# Changes to a minibinder against a Nitrososphaera TfoX N-terminal domain-containing protein

The target was a TfoX N-terminal domain-containing protein from Nitrososphaera sp.

Target sequence: MEKEQELFASIVKKMSRHKGVKAGRMMSAPGITSGGKVFAFYWKKEMIFRLGKEFDAVAFGLKEWHLLNPFKERPPMAGWFCVPYSESRHWEELARRALKALRASGPSV

Starting binder: QESLFSEIFELAKKEGVDLEAQLKANGGAPNMSRREARRLYRANKRLFEMWGIDEDDFVQAVAPQ

Structure prediction before any mutation:
């Protein structure tokens, strides 16, 4: 493991400096939460970010990415972006962007 | 076999849906009705909201159409 999980762990530590942000879980995967809500998690050498349906990965500058797609032959989870380690120079900024997006969204009624 | 979405399998079982068996029988694709999918989501709305999964996105992921 090592470099991928090590970078993720370092990002979790940095993000935890924000009030209300903690290590948590997205189902069976280690993740990062704000107020109990997941905005990023780690799975199979990628980080997956809750960036929202309006996020433009190409305009941001990602060269490799895909939407979270848990089931073959079904539509992806729009708004969740999987970013491989080859793009990991962006992981920390993407985590900040996902936290900002989560905090800008209003509570569900 | 370890799966990221194994907790959804357990929630489905509580609603009488063997989602893991559906995946095995249907080439890796769930086959819930839209009504079953909405019922499962609404019965566990807090968990899905914590996970950041919208109802319509979930229904499209587990129901054909």
């Amino acid at each position: 493991m090592e470099k991928e999980q090590e970078l993720f762990a370092s990002i979790v530590k940095k993000m935890s400096r924000h009030k209300g942000v903690k290590a948590g879980r997205m189902m069976s995967a280690p993740g990062i939460t704000s107020g109990g809500k997941v905005f990023a998690f780690y799975w199979k050498k990628e980080m997956i970010f809750r960036l929202g349906k309006e996020f433009d990965a190409v305009a941001f500058g990602l060269k490799e990415w895909h939407l979270l797609n848990p089931f073959k032959e079904r539509p992806p989870m729009a708004g969740w972006f999987c970013v491989p380690y080859s793009e990991s120079r962006h992981w920390e900024e993407l985590a900040r962007r996902a936290l900002k997006a989560l905090r800008a969204s209003g509570p569900s009624v | 076999q370890e799966s990221l979405f194994s907790e959804i399998f357990e929630l489905a079982k509580k609603e009488g849906v063997d989602l893991e068996a559906q995946l095995k029988a249907n080439g890796g694709a769930p086959n819930m009705s839209r009504r079953e999918a909405r019922r499962l989501y609404r019965a566990n709305k807090r968990l899905f909201e914590m996970w950041g999964i919208d109802e319509d996105d979930f229904v499209q992921a587990v129901a054909p159409q």

All structures and all shifts in binding described here were computational predictions, and none was checked by experiment.

## P30T/D57R

The predicted effect of P30T/D57R was strongly negative, and the mutant could not be placed reliably on the target. In the starting binder, loop residue P30 lay against target F71 and hydrogen-bonded through its backbone to target R74, while D57 in helix 4 formed a salt bridge with target K53. Threonine may have loosened the loop, and arginine may have repelled the lysine, but the two effects could not be separated.

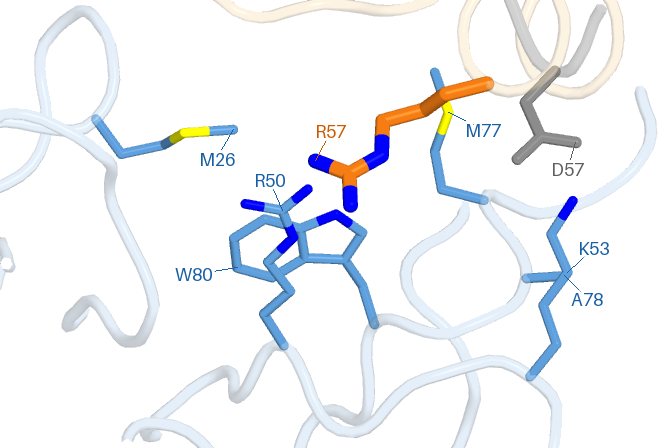
D57R overlaid on the earlier pose, with the old side chain gray, the new one orange, and target residues including R50, K53 and M77 blue. The close-ups each come from a single predicted structure, whose polar contacts are dashed; a bond that most other predictions lack is treated as absent in the text.

## A29S/A63S

The calculation heavily disfavored A29S/A63S. Both binder loop alanines had only grazed the target, A29 along K72 to R74 and A63 at R74. S29 still brushed target R74, S63 made no lasting contact, and binder G52 lost its backbone hydrogen bond to target W80. The small local differences did not explain so large a drop.

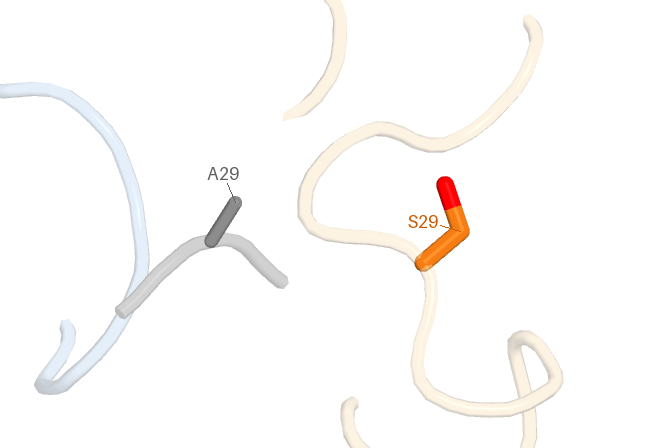
A29S with the old binder overlaid on the new pose, where no target residue is near enough to be drawn.

## A29E/P64W

A29E/P64W underperformed in silico. Binder E29 sat close to target E73, probably a repulsive pairing, and W64 skimmed target R74 just as the loop proline had. Binder P30 gained packing against that arginine, but S3 lost its backbone hydrogen bond to target S28.

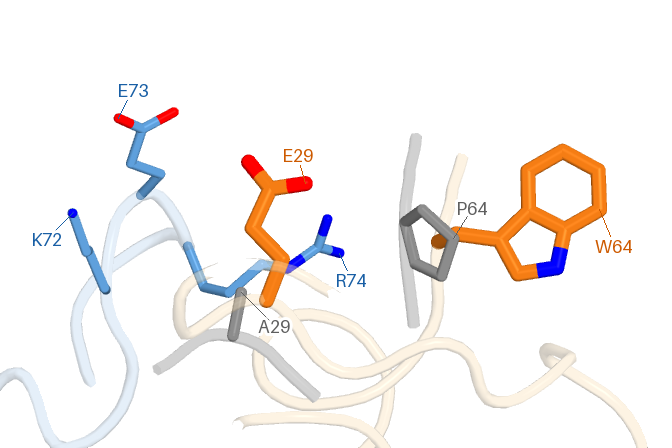
A29E/P64W beside target K72, E73 and R74.

## L4F/G28Y

L4F/G28Y was strongly disfavored by the calculation, which found no convincing binding mode. L4, in the binder's N-terminal loop, had nestled against target A29, F41 and W43 and hydrogen-bonded through its backbone to target S28. Binder loop residue G28 had lightly touched target F71 and K72. Phenylalanine may have crowded the leucine's site, or the loop may have needed glycine's flexibility.

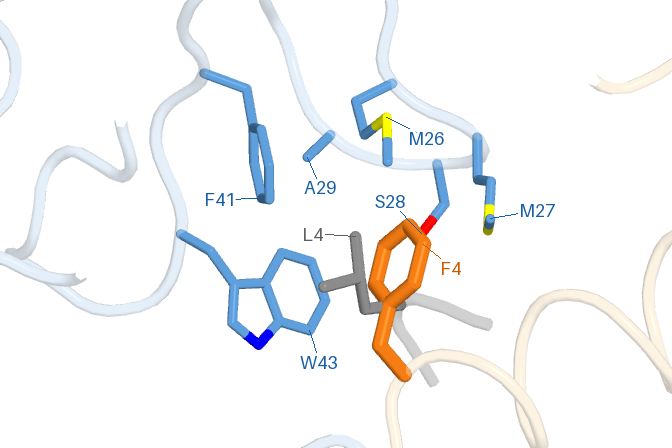
L4F overlaid on the earlier pose, near target A29, F41 and W43.

## E49D/Q60R

For E49D/Q60R the predicted effect was positive, and this mutant became the running best. Binder position 49, in helix 3, only grazed target K37 with either acid. In helix 4, R60 kept the glutamine's packing against target P75 but brought a positive charge near target K53. Elsewhere, binder F9 gained contact with target F71, and S3 lost its bond to target S28. The added aromatic packing may have helped, although the contacts offered no clear explanation.

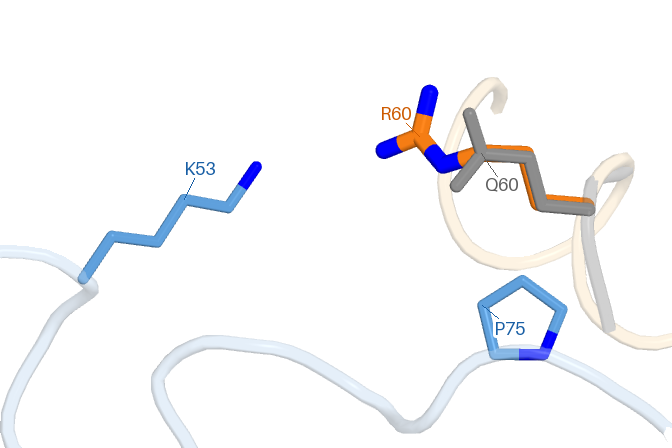
Q60R beside target K53 and P75.

## D57A/P64M

D57A/P64M fell far short of the running best in silico and had no dependable pose. Alanine removed the binder's salt bridge from position 57 to target K53 and offered little in return. Methionine replaced a binder proline that had scarcely reached target R74 but may have steadied the tail. Either could have been responsible.

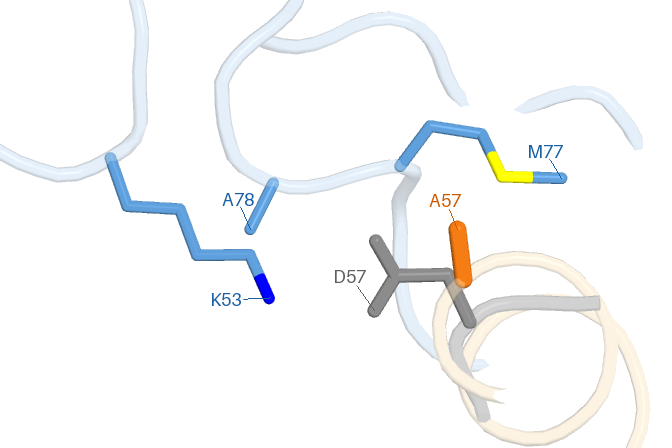
D57A overlaid on the earlier pose, near target K53, M77 and A78.

## F5I/P64Y

The calculation disfavored F5I/P64Y by a wide margin and left its placement unresolved. In the running best, binder loop residue F5 rested on target M27, L68 and P70, a hydrophobic surface that the smaller, branched isoleucine might cover poorly. However, binder P64, at the fringe near target R74, was also replaced, so the ring's importance was not isolated.

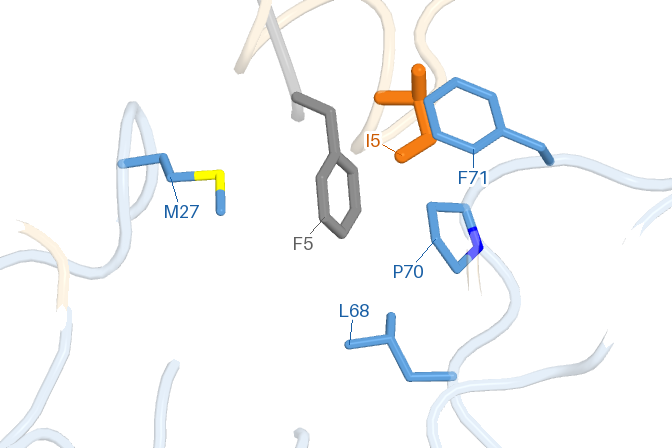
F5I overlaid on the earlier pose, among target M27, L68, P70 and F71.

## P30L/D54K

P30L/D54K had a large negative predicted effect, with no trustworthy complex. Leucine displaced the binder proline that engaged target F71 and R74, possibly relaxing the loop's shape. Binder D54, also in a loop, had formed a salt bridge with target K53, and a lysine there would be expected to repel it.

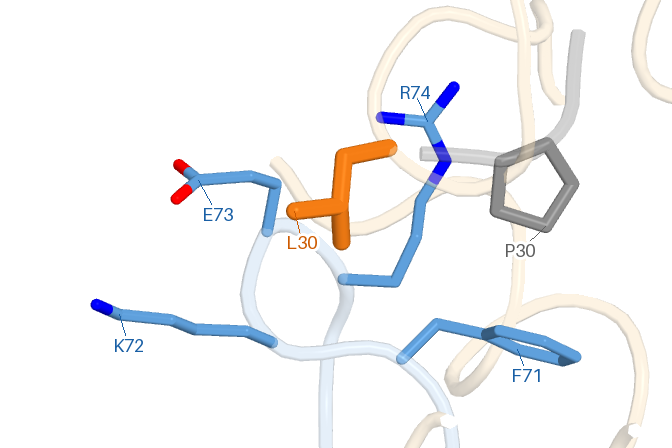
P30L overlaid on the earlier pose, alongside target F71, K72, E73 and R74.

## R60Y/A63L

In silico, R60Y/A63L underperformed badly and did not settle into a clear pose. Binder R60 had lain against target P75, and in this running best the backbone of A63 hydrogen-bonded to target R74. A rigid ring at 60 or a larger hydrophobe at 63 may have kept the binder's C-terminal end from following that target loop.

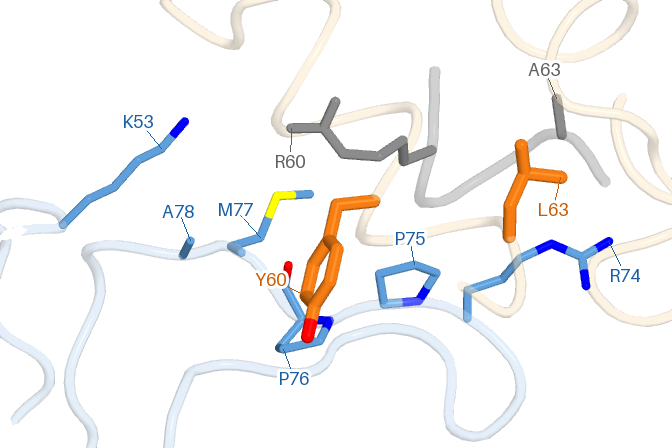
R60Y/A63L overlaid on the earlier pose, near target K53, R74 and P75.

## I53L/D57L

I53L/D57L was disfavored by the calculation. Binder loop position 53 kept its packing against target M26 and M77, while L57 exchanged the salt bridge for contact with target M77 and A78. Binder D54 also lost its bridge to target K53, and R60 no longer sat near that lysine. Binder F5 shifted from target L68 to F71 and M77. The extra hydrophobic contact apparently did not make up for the lost polar interactions.

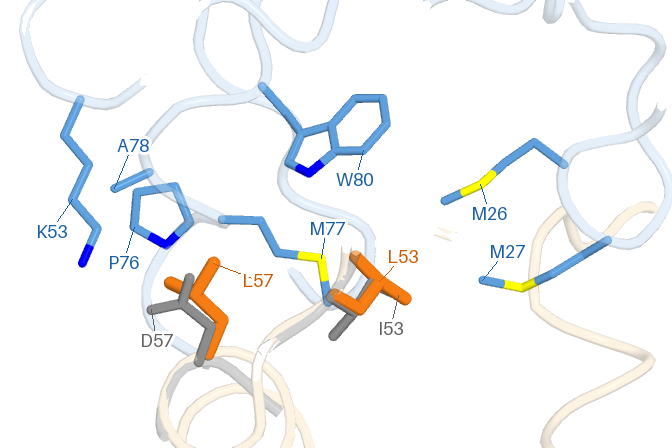
I53L/D57L with target M26, K53, M77 and A78.

## S3H/L23V

S3H/L23V outperformed the running best in silico and took its place. Binder S3, in the N-terminal loop, had made only glancing contact with target S28 and W43. Histidine, with a ring that can both pack and hydrogen-bond, lay against target P70 and F71 and bonded to the P70 backbone. Binder V23 in helix 2 met target F71 as leucine had. Binder F5 traded target L68 for F71 and M77, and L4 lost its backbone bond to target S28. The histidine's new contacts seemed the likeliest source of the gain.

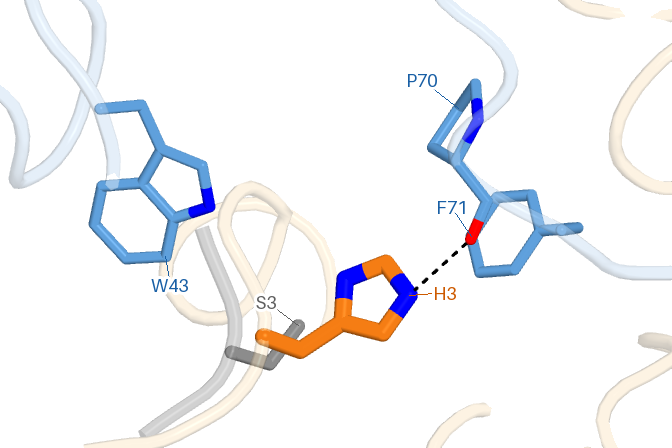
S3H beside target W43, P70 and F71.

## G52I/A61D

The predicted effect of G52I/A61D was sharply negative. Binder loop residue G52 had hydrogen-bonded through its backbone to target W80, whereas I52 leaned on target K37 and R50. In helix 4, A61 had skimmed target F71, R74, P75 and M77, and D61 made a backbone hydrogen bond to R74. Binder D54, D57 and R60 all lost their charge contacts with target K53, salt bridges included. Bulk at 52 or charge on the largely nonpolar surface facing 61 may have shifted this segment.

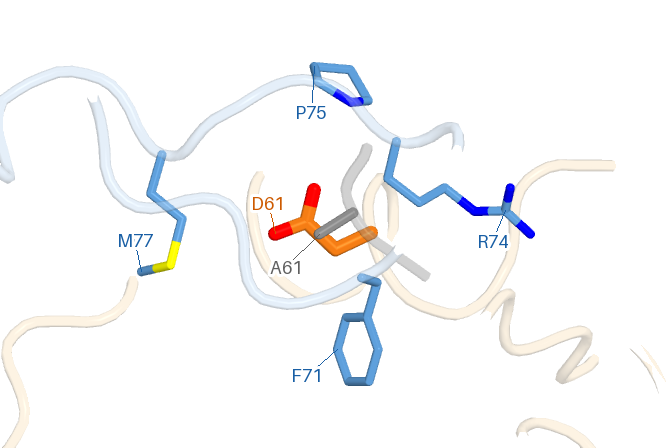
A61D among target F71, R74, P75 and M77.

## I53N/D57G

I53N/D57G was heavily disfavored by the calculation, and its position on the target was uncertain. Binder I53 had packed against target M26 and M77, an unpromising setting for a polar amide. Glycine at binder position 57 removed the salt bridge to target K53 and may also have weakened helix 4.

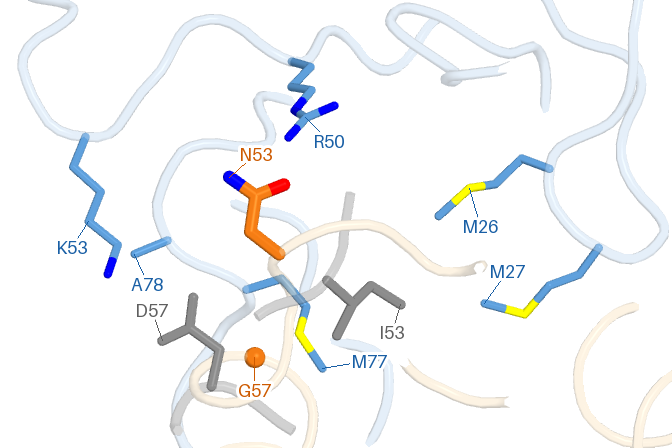
I53N/D57G overlaid on the earlier pose, near target M26, K53 and M77.

## H3W/W51L

H3W/W51L underperformed by a large margin in silico, yielding no credible docked structure. Tryptophan may have been too large to reproduce binder H3's packing and hydrogen bond at target P70 and F71. Meanwhile, leucine replaced binder W51 in helix 3, whose broad ring had covered target M26 and M27. Methionines pack well against aromatic rings, so that loss could also have mattered.

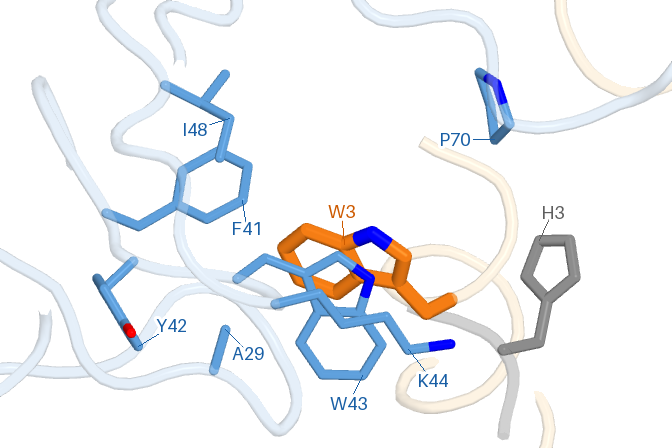
H3W overlaid on the earlier pose, near target F41, W43 and P70.

## K14Q/A63S

For K14Q/A63S the predicted effect was roughly neutral, and the running best stayed. Binder position 14, in helix 1, had no persistent target contact with either residue. Binder S63 made a backbone hydrogen bond to target R74, which the alanine had only brushed. Serine's tolerance here cast suspicion on A29S in the earlier pairing, though the background differed.

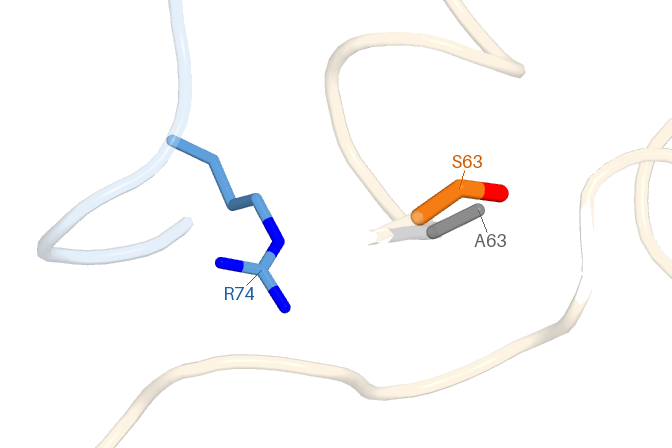
A63S beside target R74.

## S6D/A63T

The calculation favored S6D/A63T, which became the running best. Binder S6 in helix 1 had grazed target S28, and D6 had no regular contact. Binder T63 formed a backbone hydrogen bond to target R74, and Q65 gained packing against target P75. Serine had made the same bond without a predicted benefit, so that bond alone was an unlikely explanation. Threonine may have ordered the tail, or aspartate may have stabilized the start of helix 1.

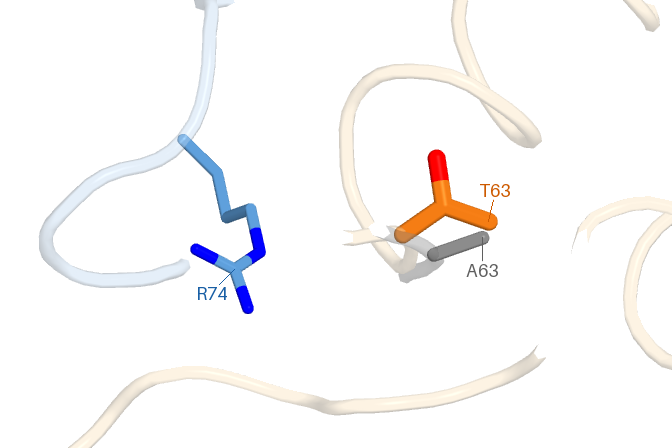
A63T beside target R74.

## A29H/I53F

A29H/I53F had a strongly negative predicted effect, and no reliable pose emerged. Histidine added bulk where binder A29 skimmed target K72 to R74. Phenylalanine kept binder position 53 hydrophobic but may not have fitted against target M26 and M77. Neither change was tested alone.

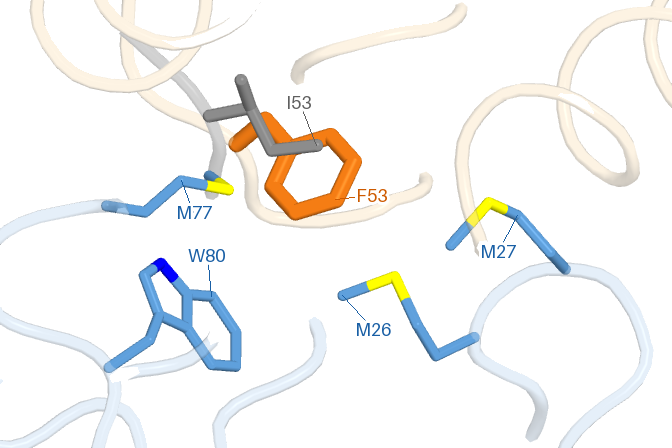
I53F with target M26, M27, M77 and W80.

## V23L/D49E

V23L/D49E performed about level with the running best in silico and was not kept. Both changes restored the binder's starting residues. L23 still packed against target F71 and E49 still grazed target K37, although binder F9 lost its contact with F71. This suggested that S3H and Q60R had supplied the earlier gains, unless the two reversions offset each other.

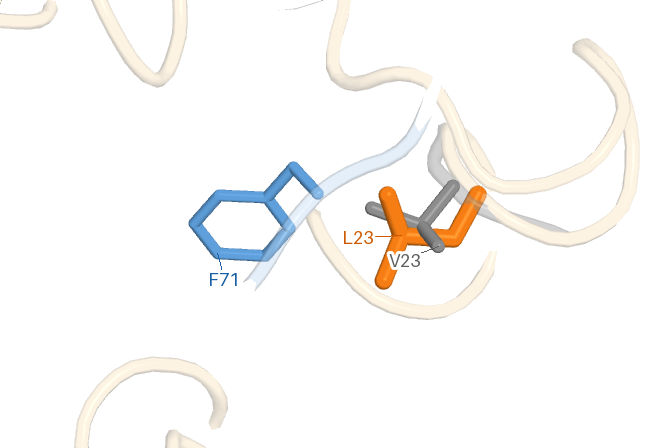
V23L beside target F71.

## D57N/Q65N

The calculation neither favored nor disfavored D57N/Q65N, so the running best stood. Binder N57 gave up the salt bridge to target K53 but packed against target M77 and A78 and hydrogen-bonded to the A78 backbone. At the binder's C-terminus, N65 lost the glutamine's contact with target P75. The bridge from 57 therefore appeared replaceable, perhaps because asparagine found another polar partner.

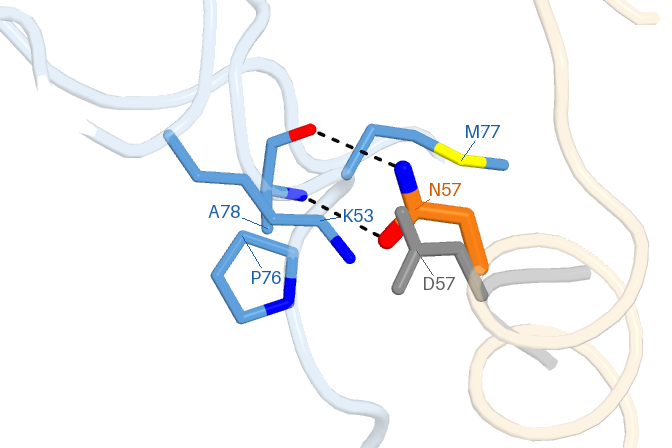
D57N with target K53, P76, M77 and A78.

## The final design

The overall best carried S3H/S6D/L23V/E49D/Q60R/A63T. It far outperformed the starting binder in silico, and its interface was modelled with confidence.

Final binder: QEHLFDEIFELAKKEGVDLEAQVKANGGAPNMSRREARRLYRANKRLFDMWGIDEDDFVRAVTPQ

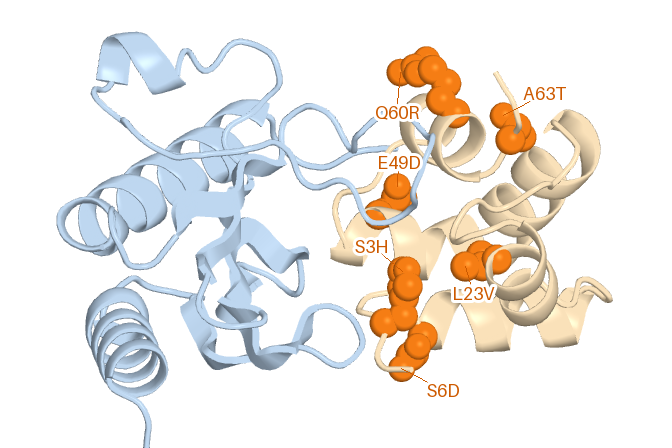
The whole final complex, with the target pale blue, the binder pale orange, and side chains that differ from the start as orange spheres.

## What this target wants from a binder

The predictions favored broad nonpolar coverage of two target patches. Target P70 and F71 were covered by binder H3 and F5, with F9, V23, P30 and V62 also surrounding F71. Target M26, M27 and M77 were met chiefly by binder F5, I8, W51, I53 and A61. Binder L4 extended this surface to target F41 and W43. The preferred side chains were a hydrogen-bonding histidine at 3, aromatics at 5 and 51, leucine at 4, isoleucine at 53, and valine or leucine at 23.

Backbone hydrogen bonds lined the interface, from binder G28 to target K72, P30 and T63 to target R74, M50 to target V38, and G52 to target W80. The calculation favored keeping those glycines and the proline, with a small residue at 63. Near target K53 it preferred aspartate at binder position 54 and aspartate or asparagine at 57, while accepting arginine at 60 against target P75.

The predictions argued against positive charge at binder positions 54 and 57, acids at 29 and 61, extra bulk at 4, 28 and 52, a polar or aromatic residue at 53, and replacing A29 or P64. Because every mutant carried paired changes, these preferences remained inferences about the individual positions.